# A minibinder for very short patch repair endonuclease

A tryptophan sits in a loop of this target, beside a helical stretch that mixes charged side chains with small ones such as alanine and glycine. The target is the bacterial very short patch repair endonuclease, a DNA repair enzyme, and the binder is a 74-residue protein that faces it with four strands.

Target sequence: MADVHDAPTRSRNMAAIRGADTGPELRIRRALHARGFRYRLHVKTLPGKPDLVFPGLGAVVFINGCFWHGHDCALFKWPKSREDFWRAKISGNIARDAAQFTELRARGWRVARVWDCALRGREKRPFDEVISQLSLWLRSDRPETDLTGRGAE

Starting binder sequence: QLRIIRDYKKGQVFVLYKRKKGYKVIKATADPKGNVEVKIITISKKDYKKLKKLIKSKNKKEALKLIKKLFKKQ

Here is the predicted structure of the unmutated complex.
């Protein structure tokens, strides 16, 4: 009965998940909201279009896939095929991230990055630990933090 | 391992890697709006080993100096 209803609704749900609300992003967003944080999504005028924006705290949060952003951790490996293409693509992403991070900081934004390796894989941390560390940082005046898996430090 | 040098003031990163057919340096330049330009050059084994040592010893200034010379030759 449930499987035959509303194919367009199912399509919309998949698109929403892909576009704006990845599994880690939704999980983090809900946990922060439950802890009383209020954020805005999709603030297109900010460099890098941060996943979460906290105007009252002067802070932004990026939720980064370790492969796409070239994070030096256990989840990152250079692809074996089309190596020049992928190395150029990922190097460009690293440069873009750096330029946008620098601009956000110059505008006075505090910047956090939550790396995929903190949340999955061999070196993941307990989710509540990651959220507690992110919450403490949000309430602080520290200008930046990277929340990583255990081995990326 | 990522063999990378970051020049944040210029929005640039440089990535060193070895292939079967040679030694490469990537220069990626970006602006805050997200525009990216990427160049890849092939360098000699001698220059690769020199850059690798400079990166390992965290001699960023000399590494950047050598990298700029290498891209000027192209």
């Amino acid at each position: 009965m449930a499987d035959v209803h509303d194919a367009p609704t199912r399509s919309r749900n998949m698109a929403a998940i892909r576009g704006a609300d990845t599994g880690p992003e939704l999980r983090i967003r809900r946990a922060l909201h439950a802890r009383g944080f209020r954020y805005r999504l999709h603030v297109k005028t900010l460099p890098g279009k941060p996943d979460l924006v906290f105007p009252g705290l002067g802070a932004v949060v990026f939720i980064n896939g370790c492969f796409w952003h070239g994070h030096d951790c256990a989840l990152f490996k250079w692809p074996k095929s089309r190596e020049d293409f992928w190395r150029a693509k990922i190097s460009g992403n690293i440069a873009r991230d750096a330029a946008q991070f620098t601009e956000l900081r110059a505008r006075g934004w505090r910047v956090a990055r939550v790396w995929d390796c903190a949340l999955r894989g061999r070196e993941k941390r307990p989710f509540d630990e990651v959220i507690s560390q992110l919450s403490l940082w949000l309430r602080s005046d520290r200008p930046e933090t990277d929340l990583t898996g255990r081995g990326a430090e | 391992q990522l063999r990378i040098i970051r020049d944040y003031k210029k929005g640039q990163v440089f990535v060193l890697y070895k292939r079967k057919k040679g030694y490469k340096v990537i220069k990626a330049t970006a602006d805050p709006k997200g525009n990216v330009e990427v160049k890849i050059i092939t360098i000699s084994k001698k220059d690769y080993k020199k850059l690798k040592k400079l990166i390992k010893s965290k001699n960023k200034k000399e590494a950047l100096k050598l990298i700029k010379k290498l891209f000027k030759k192209q």

All structures and binding outcomes here are computational estimates, and none has been measured. Each round makes one or two replacements in the reference, meaning the best design so far, and is judged against it.

## The strands and turns facing the helical stretch

Round 1 tries I26M in the binder's third strand, where Ile26 rests against the target's Arg87 and Ser91. Predicted affinity is much lower, and the starting design remains the reference. Met26 keeps Arg87 but trades Ser91 for Ala88, while the binder's Tyr17 and Pro32 lose hydrogen bonds to the target's Asp84 and Gln100. A branched isoleucine may seat the strand better than a flexible methionine.

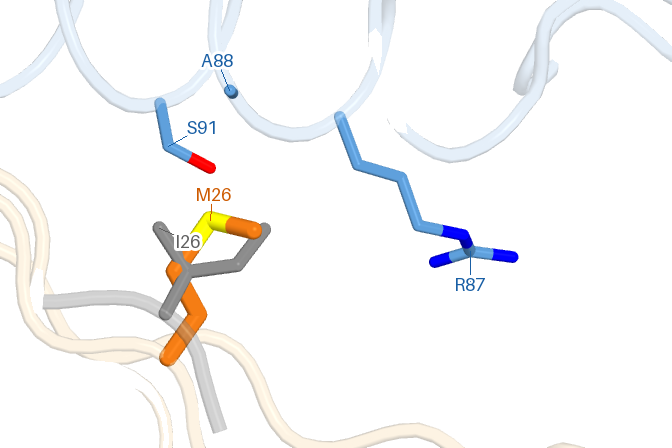
I26M beside the target's Arg87, Ala88 and Ser91, with the old side chain gray, the new one orange and target residues blue. Dashes in these pictures mark polar contacts in a single prediction; a bond that most other predictions lack is treated as absent in the text.

Round 2 pairs P32H with V38Q. The binder's loop residue Pro32 touches the target's Glu103 and forms a backbone hydrogen bond to Gln100, while Val38, in the fourth strand, covers the target's Ala88. The pair is predicted to be harmful and is dropped. Gln38 adds a hydrogen bond to the Ala88 backbone, but His32 loses the one to Gln100. Giving up a rigid proline may loosen the loop, though either replacement could be responsible.

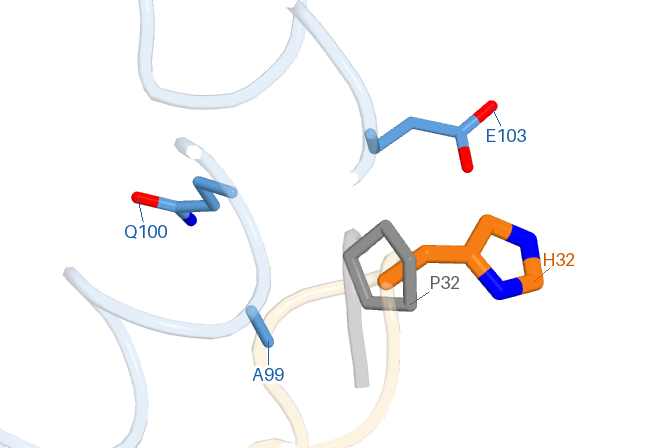
P32H near the target's Ala99, Gln100 and Glu103.

Round 3 makes K24Y and V36Q. The binder's Lys24 only grazes the target's Asp84, whereas Val36 lies against the target's Gly92 and Arg96. The predicted effect is negative, so the reference stays. Tyr24 finds no stable partner, Gln36 retains only Gly92, and the binder's Gly34 loses its backbone hydrogen bond to Arg96. A long polar side chain may fit poorly over the glycine, although its effect is not isolated.

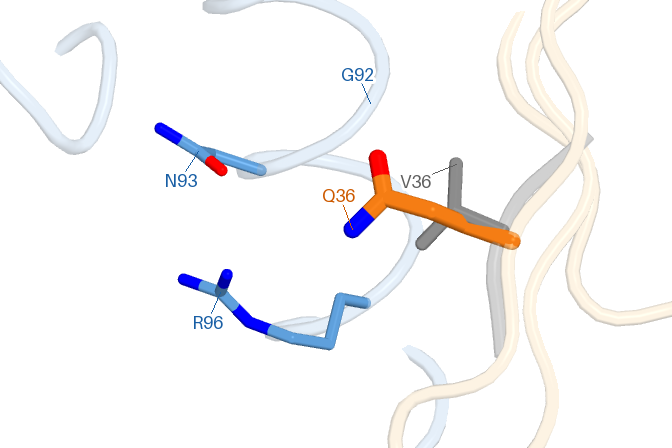
V36Q with the target's Gly92, Asn93 and Arg96.

Round 4 combines G11A and T29V, in the second and third strands. Both original residues just brush the target's Ala95. Predicted affinity is higher, and this design becomes the reference. Ala11 now meets the target's Ala98 and Ala99, while Val29 stays peripheral. Elsewhere, the binder's Ile4 and Val15 take over from Leu2 against the target's Trp78, and its Arg6 hydrogen-bonds to the backbone of the target's Gly70, though the Pro32 bond is lost. The added methyl may fill a shallow nonpolar gap and valine may stabilize its strand, but the credit cannot be divided.

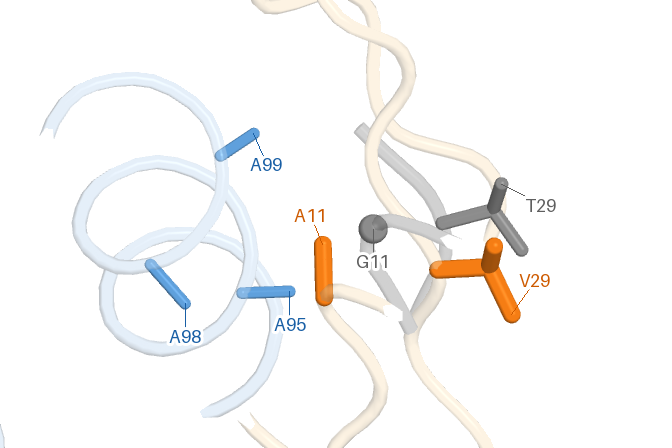
G11A and T29V by the target's Ala95, Ala98 and Ala99.

Round 5 changes the third strand with I26E and A30I. In the reference, Ile26 contacts the target's Arg87 and Ala30 its Ala95. By the model, this variant is far less likely to bind, and it is discarded. No reliable bound arrangement emerges, so there are no new contacts to read. Glutamate may be a poor substitute for nonpolar packing even beside an arginine, or isoleucine may overfill the space at Ala95.

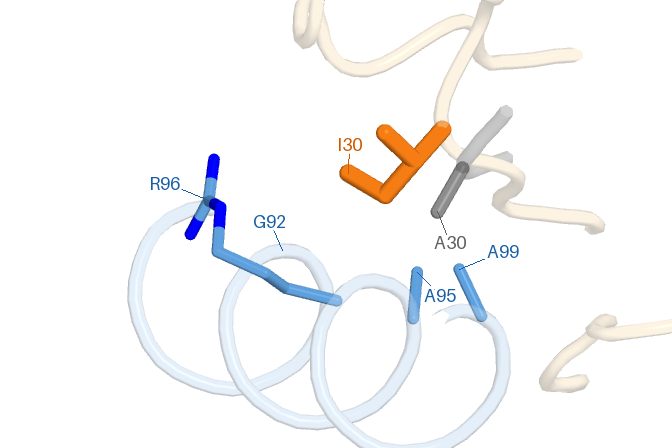
A30I among the target's Gly92, Ala95, Arg96 and Ala99.

## The second strand and the acidic patch

Round 6 tests Y17W. The binder's Tyr17 lies against the target's Asp84 and Arg87 and hydrogen-bonds to Asp84. The replacement is expected to reduce affinity and is not kept. Trp17 touches the same residues without the hydrogen bond, which suggests that the tyrosine hydroxyl matters alongside its ring.

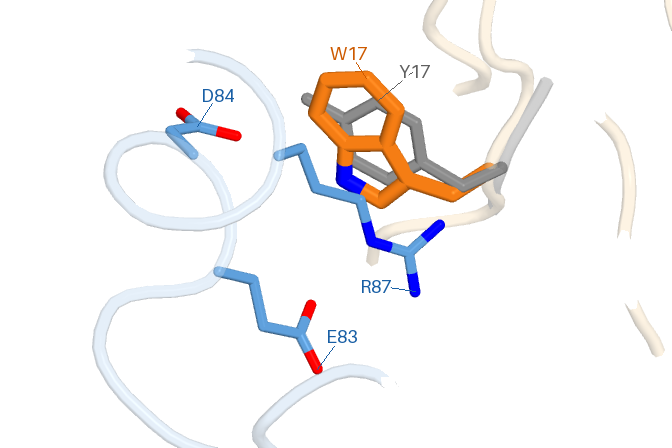
Y17W next to the target's Glu83, Asp84 and Arg87.

Round 7 introduces V13H, where the binder's valine nestles among the target's Ser91, Ile94 and Ala95. The predicted effect is negative, leaving the reference unchanged. His13 keeps those neighbours, but the binder's Leu2 loses the target's Asp72 and Phe76, and its Ile4 loses Trp78. The larger, more polar ring may nudge that end of the binder away from the target's loops.

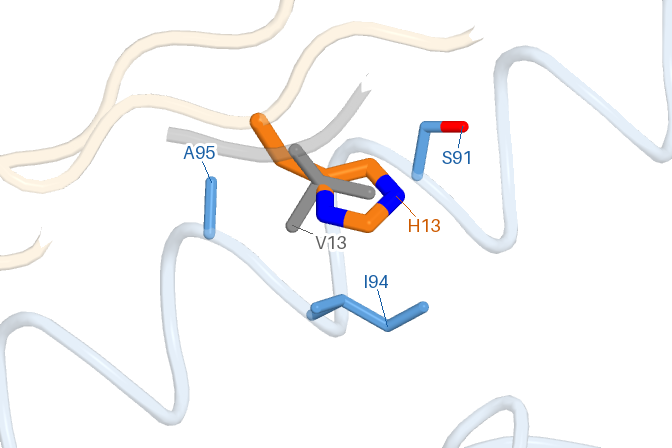
V13H facing the target's Ser91, Ile94 and Ala95.

Round 8 joins Y17W to V29I. Tyr17 engages the target's Asp84 and Arg87, and Val29 skims its Ala95. Predicted affinity is far lower, and neither replacement is retained. Trp17 now touches only Arg87, and the binder's Lys24 loses a salt bridge to Asp84. The drop exceeds that of Y17W alone, implicating Ile29, although its still marginal contact does not explain why.

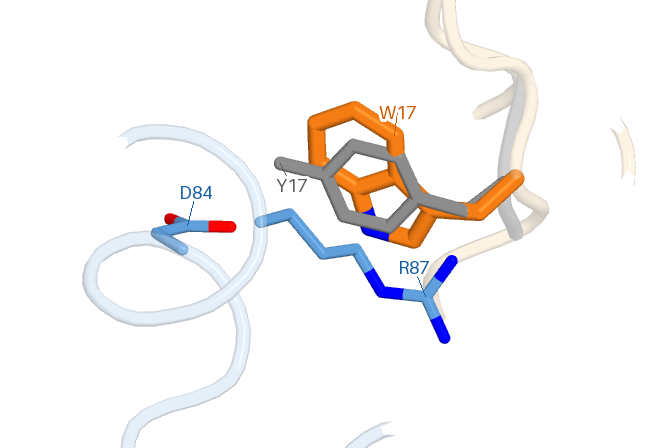
Y17W with the target's Asp84 and Arg87.

Round 9 makes L2A and R19K. The binder's Leu2 leans on the target's Asp72 and Phe76, while Arg19 forms salt bridges with the target's Glu83 and Asp84. Together they are predicted to be very harmful and are set aside. Ala2 has no lasting contact, and Lys19 pairs only with Asp84. Alanine is probably too short to reach the loop, and lysine may span neighbouring acids less well than arginine's broad charged group. Either loss could dominate.

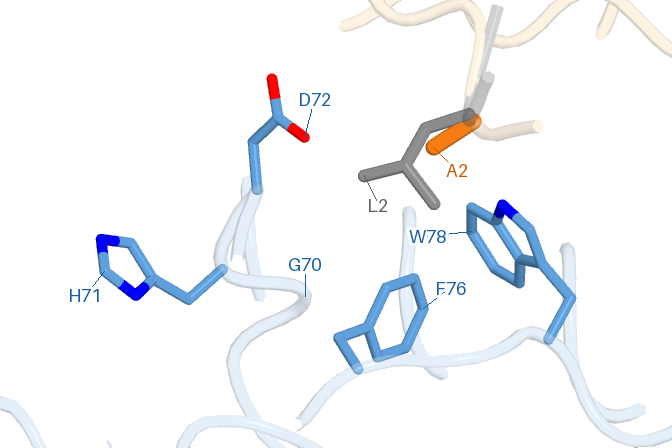
L2A by the target's Gly70, His71, Asp72, Phe76 and Trp78.

## The margins of the sheet

Round 10 tries Y8V in a binder loop, where Tyr8 rests on the target's Ala98. This design is less likely to bind, by the model, so the reference holds. Val8 makes only glancing contact with the target's Ala98 and Thr102, a small change that does not clearly explain the outcome.

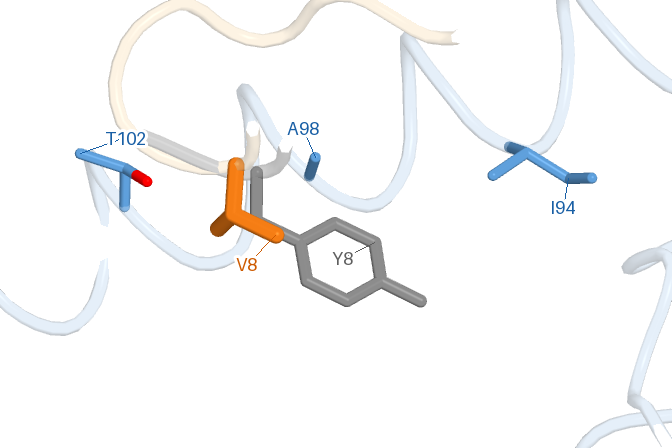
Y8V near the target's Ile94, Ala98 and Thr102.

Round 11 pairs V38T with K58R. Val38 covers the target's Ala88, and Lys58 sits in a binder loop with no regular target contact. The pair is predicted to be harmless but brings no clear gain, so it is not adopted. Arg58 stays uninvolved and Thr38 eases away from Ala88. The binder's Ile26 and Ile40 pick up the target's Ala88 and Asp84, respectively, which may compensate.

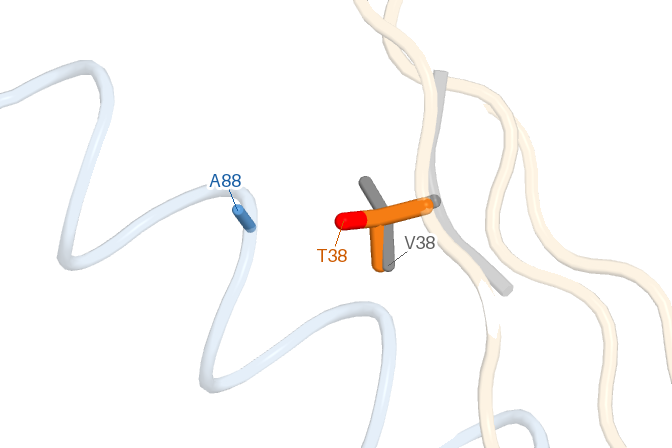
V38T opposite the target's Ala88.

Round 12 combines L2S and Y17W. Leu2 contacts the target's Asp72 and Phe76, and Tyr17 its Asp84 and Arg87. The predicted effect is strongly negative, and the reference stands. Ser2 shifts to the target's Trp78 and hydrogen-bonds to Arg87, while Trp17 loses Asp84. The binder's Arg6 also loses its bond to the target's Gly70. Since Y17W alone costs less, removing the leucine from the loop probably adds to the loss.

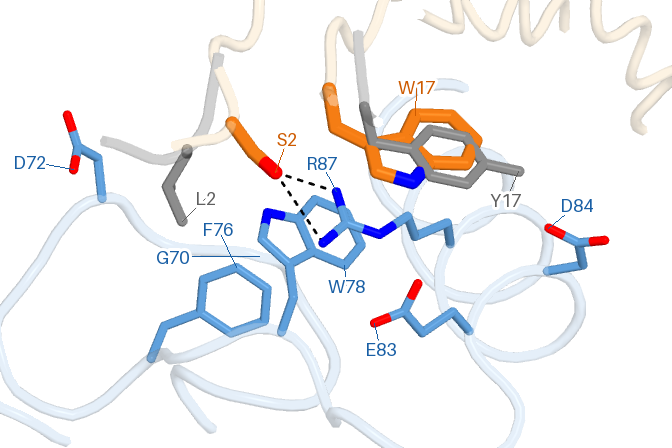
L2S and Y17W with the target's Gly70, Asp72, Phe76, Trp78, Glu83, Asp84 and Arg87.

Round 13 alters the fourth strand with G34Q and V36D. Gly34 makes a backbone hydrogen bond to the target's Arg96, and Val36 sits against its Gly92 and Arg96. The pair is expected to reduce affinity sharply and is dropped. The model cannot place this binder with confidence. Glutamine may not suit a backbone shape open to glycine, and aspartate, like glutamine earlier at position 36, removes a nonpolar side chain from a close fit.

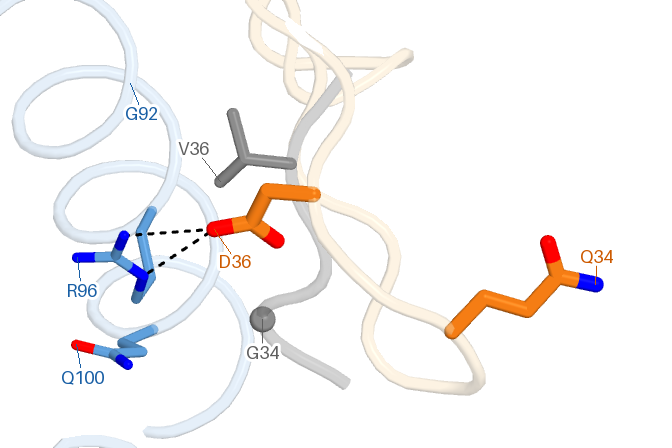
G34Q and V36D beside the target's Gly92, Arg96 and Gln100.

## The first strand and its flanking loops

Round 14 tests L2W, replacing the leucine that lies against the target's Asp72 and Phe76. Predicted affinity is lower, and the leucine stays. Trp2 keeps both neighbours and adds the target's Gly70 and Trp78, but the binder's Ile4 loses Trp78. The bulky ring may displace useful packing, so a wider footprint need not mean a better fit.

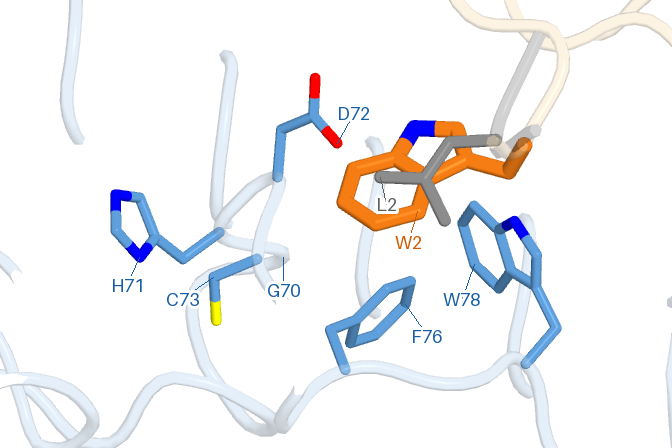
L2W among the target's Gly70, His71, Asp72, Cys73, Phe76 and Trp78.

Round 15 makes I4M in the first strand, where Ile4 touches the target's Trp78. The replacement is predicted to be helpful and enters the reference. Met4 holds Trp78 and also reaches the target's Ile94. Its longer, unbranched side chain probably bridges these nonpolar residues, linking the target's loop and helical surfaces.

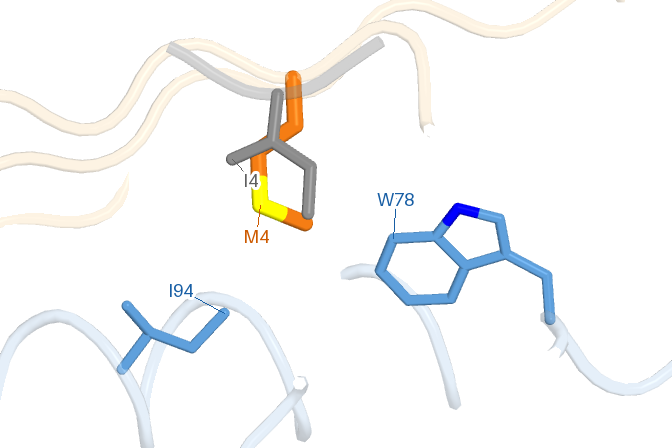
I4M with the target's Trp78 and Ile94.

Round 16 tries Y8S, removing the binder ring that rests on the target's Ala98. Predicted affinity is essentially unchanged, so the reference keeps its tyrosine. Ser8 only brushes the target's Ala98 and Thr102, while the binder's Arg6 gains contact with the target's Ile94. The ring therefore seems dispensable here. Valine's earlier cost may reflect how a branched residue suits this loop, although that round lacked Met4.

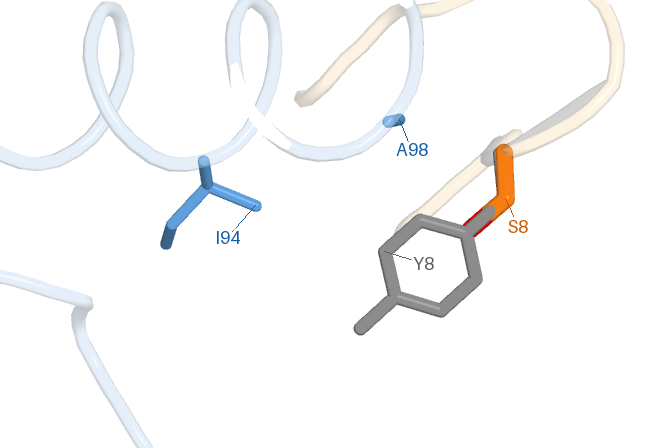
Y8S near the target's Ile94 and Ala98.

## The whole interface

The best design is the one from round 15, carrying I4M, G11A and T29V. Its predicted affinity is higher than that of the start, and its interface is modelled with confidence.

Final binder sequence: QLRMIRDYKKAQVFVLYKRKKGYKVIKAVADPKGNVEVKIITISKKDYKKLKKLIKSKNKKEALKLIKKLFKKQ

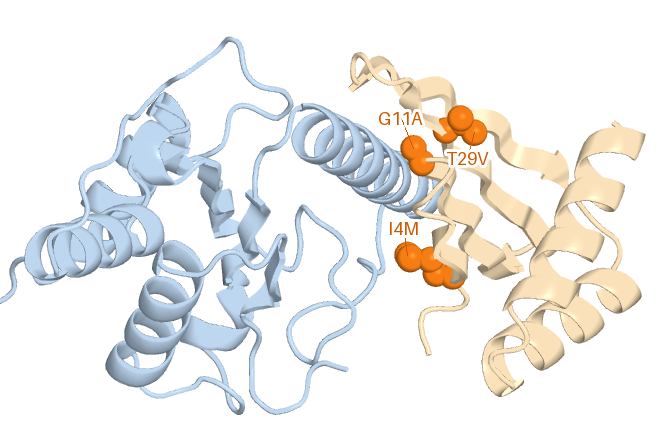
The final complex, with the target pale blue, the binder pale orange and side chains that differ from the start as orange spheres.

Along the target's helical stretch, the predictions favor compact nonpolar binder residues: Ala11 at Ala98 and Ala99, Val13 at Ile94 and Ala95, Ile26 at Arg87, Ala30 at Ala95 and Val36 at Gly92. Gly34 supplies a backbone hydrogen bond to the target's Arg96. Several of these preferences, like that for Val29, rest on paired replacements.

At the target's loops, they favor medium-sized nonpolar side chains, with the binder's Leu2 against Phe76 and Met4 spanning Trp78 and Ile94. At the target's acidic Glu83 and Asp84, they favor the binder's Arg19 for salt bridges and Tyr17 for its hydroxyl. Binder positions 8 and 38 appear to tolerate serine and threonine, respectively.

The predictions argue against tryptophan at binder positions 2 and 17, histidine at 13, methionine at 26 and valine at 8. More tentatively, they disfavor shrinking Leu2 or putting acidic side chains at 26 and 36, even with a target arginine close by.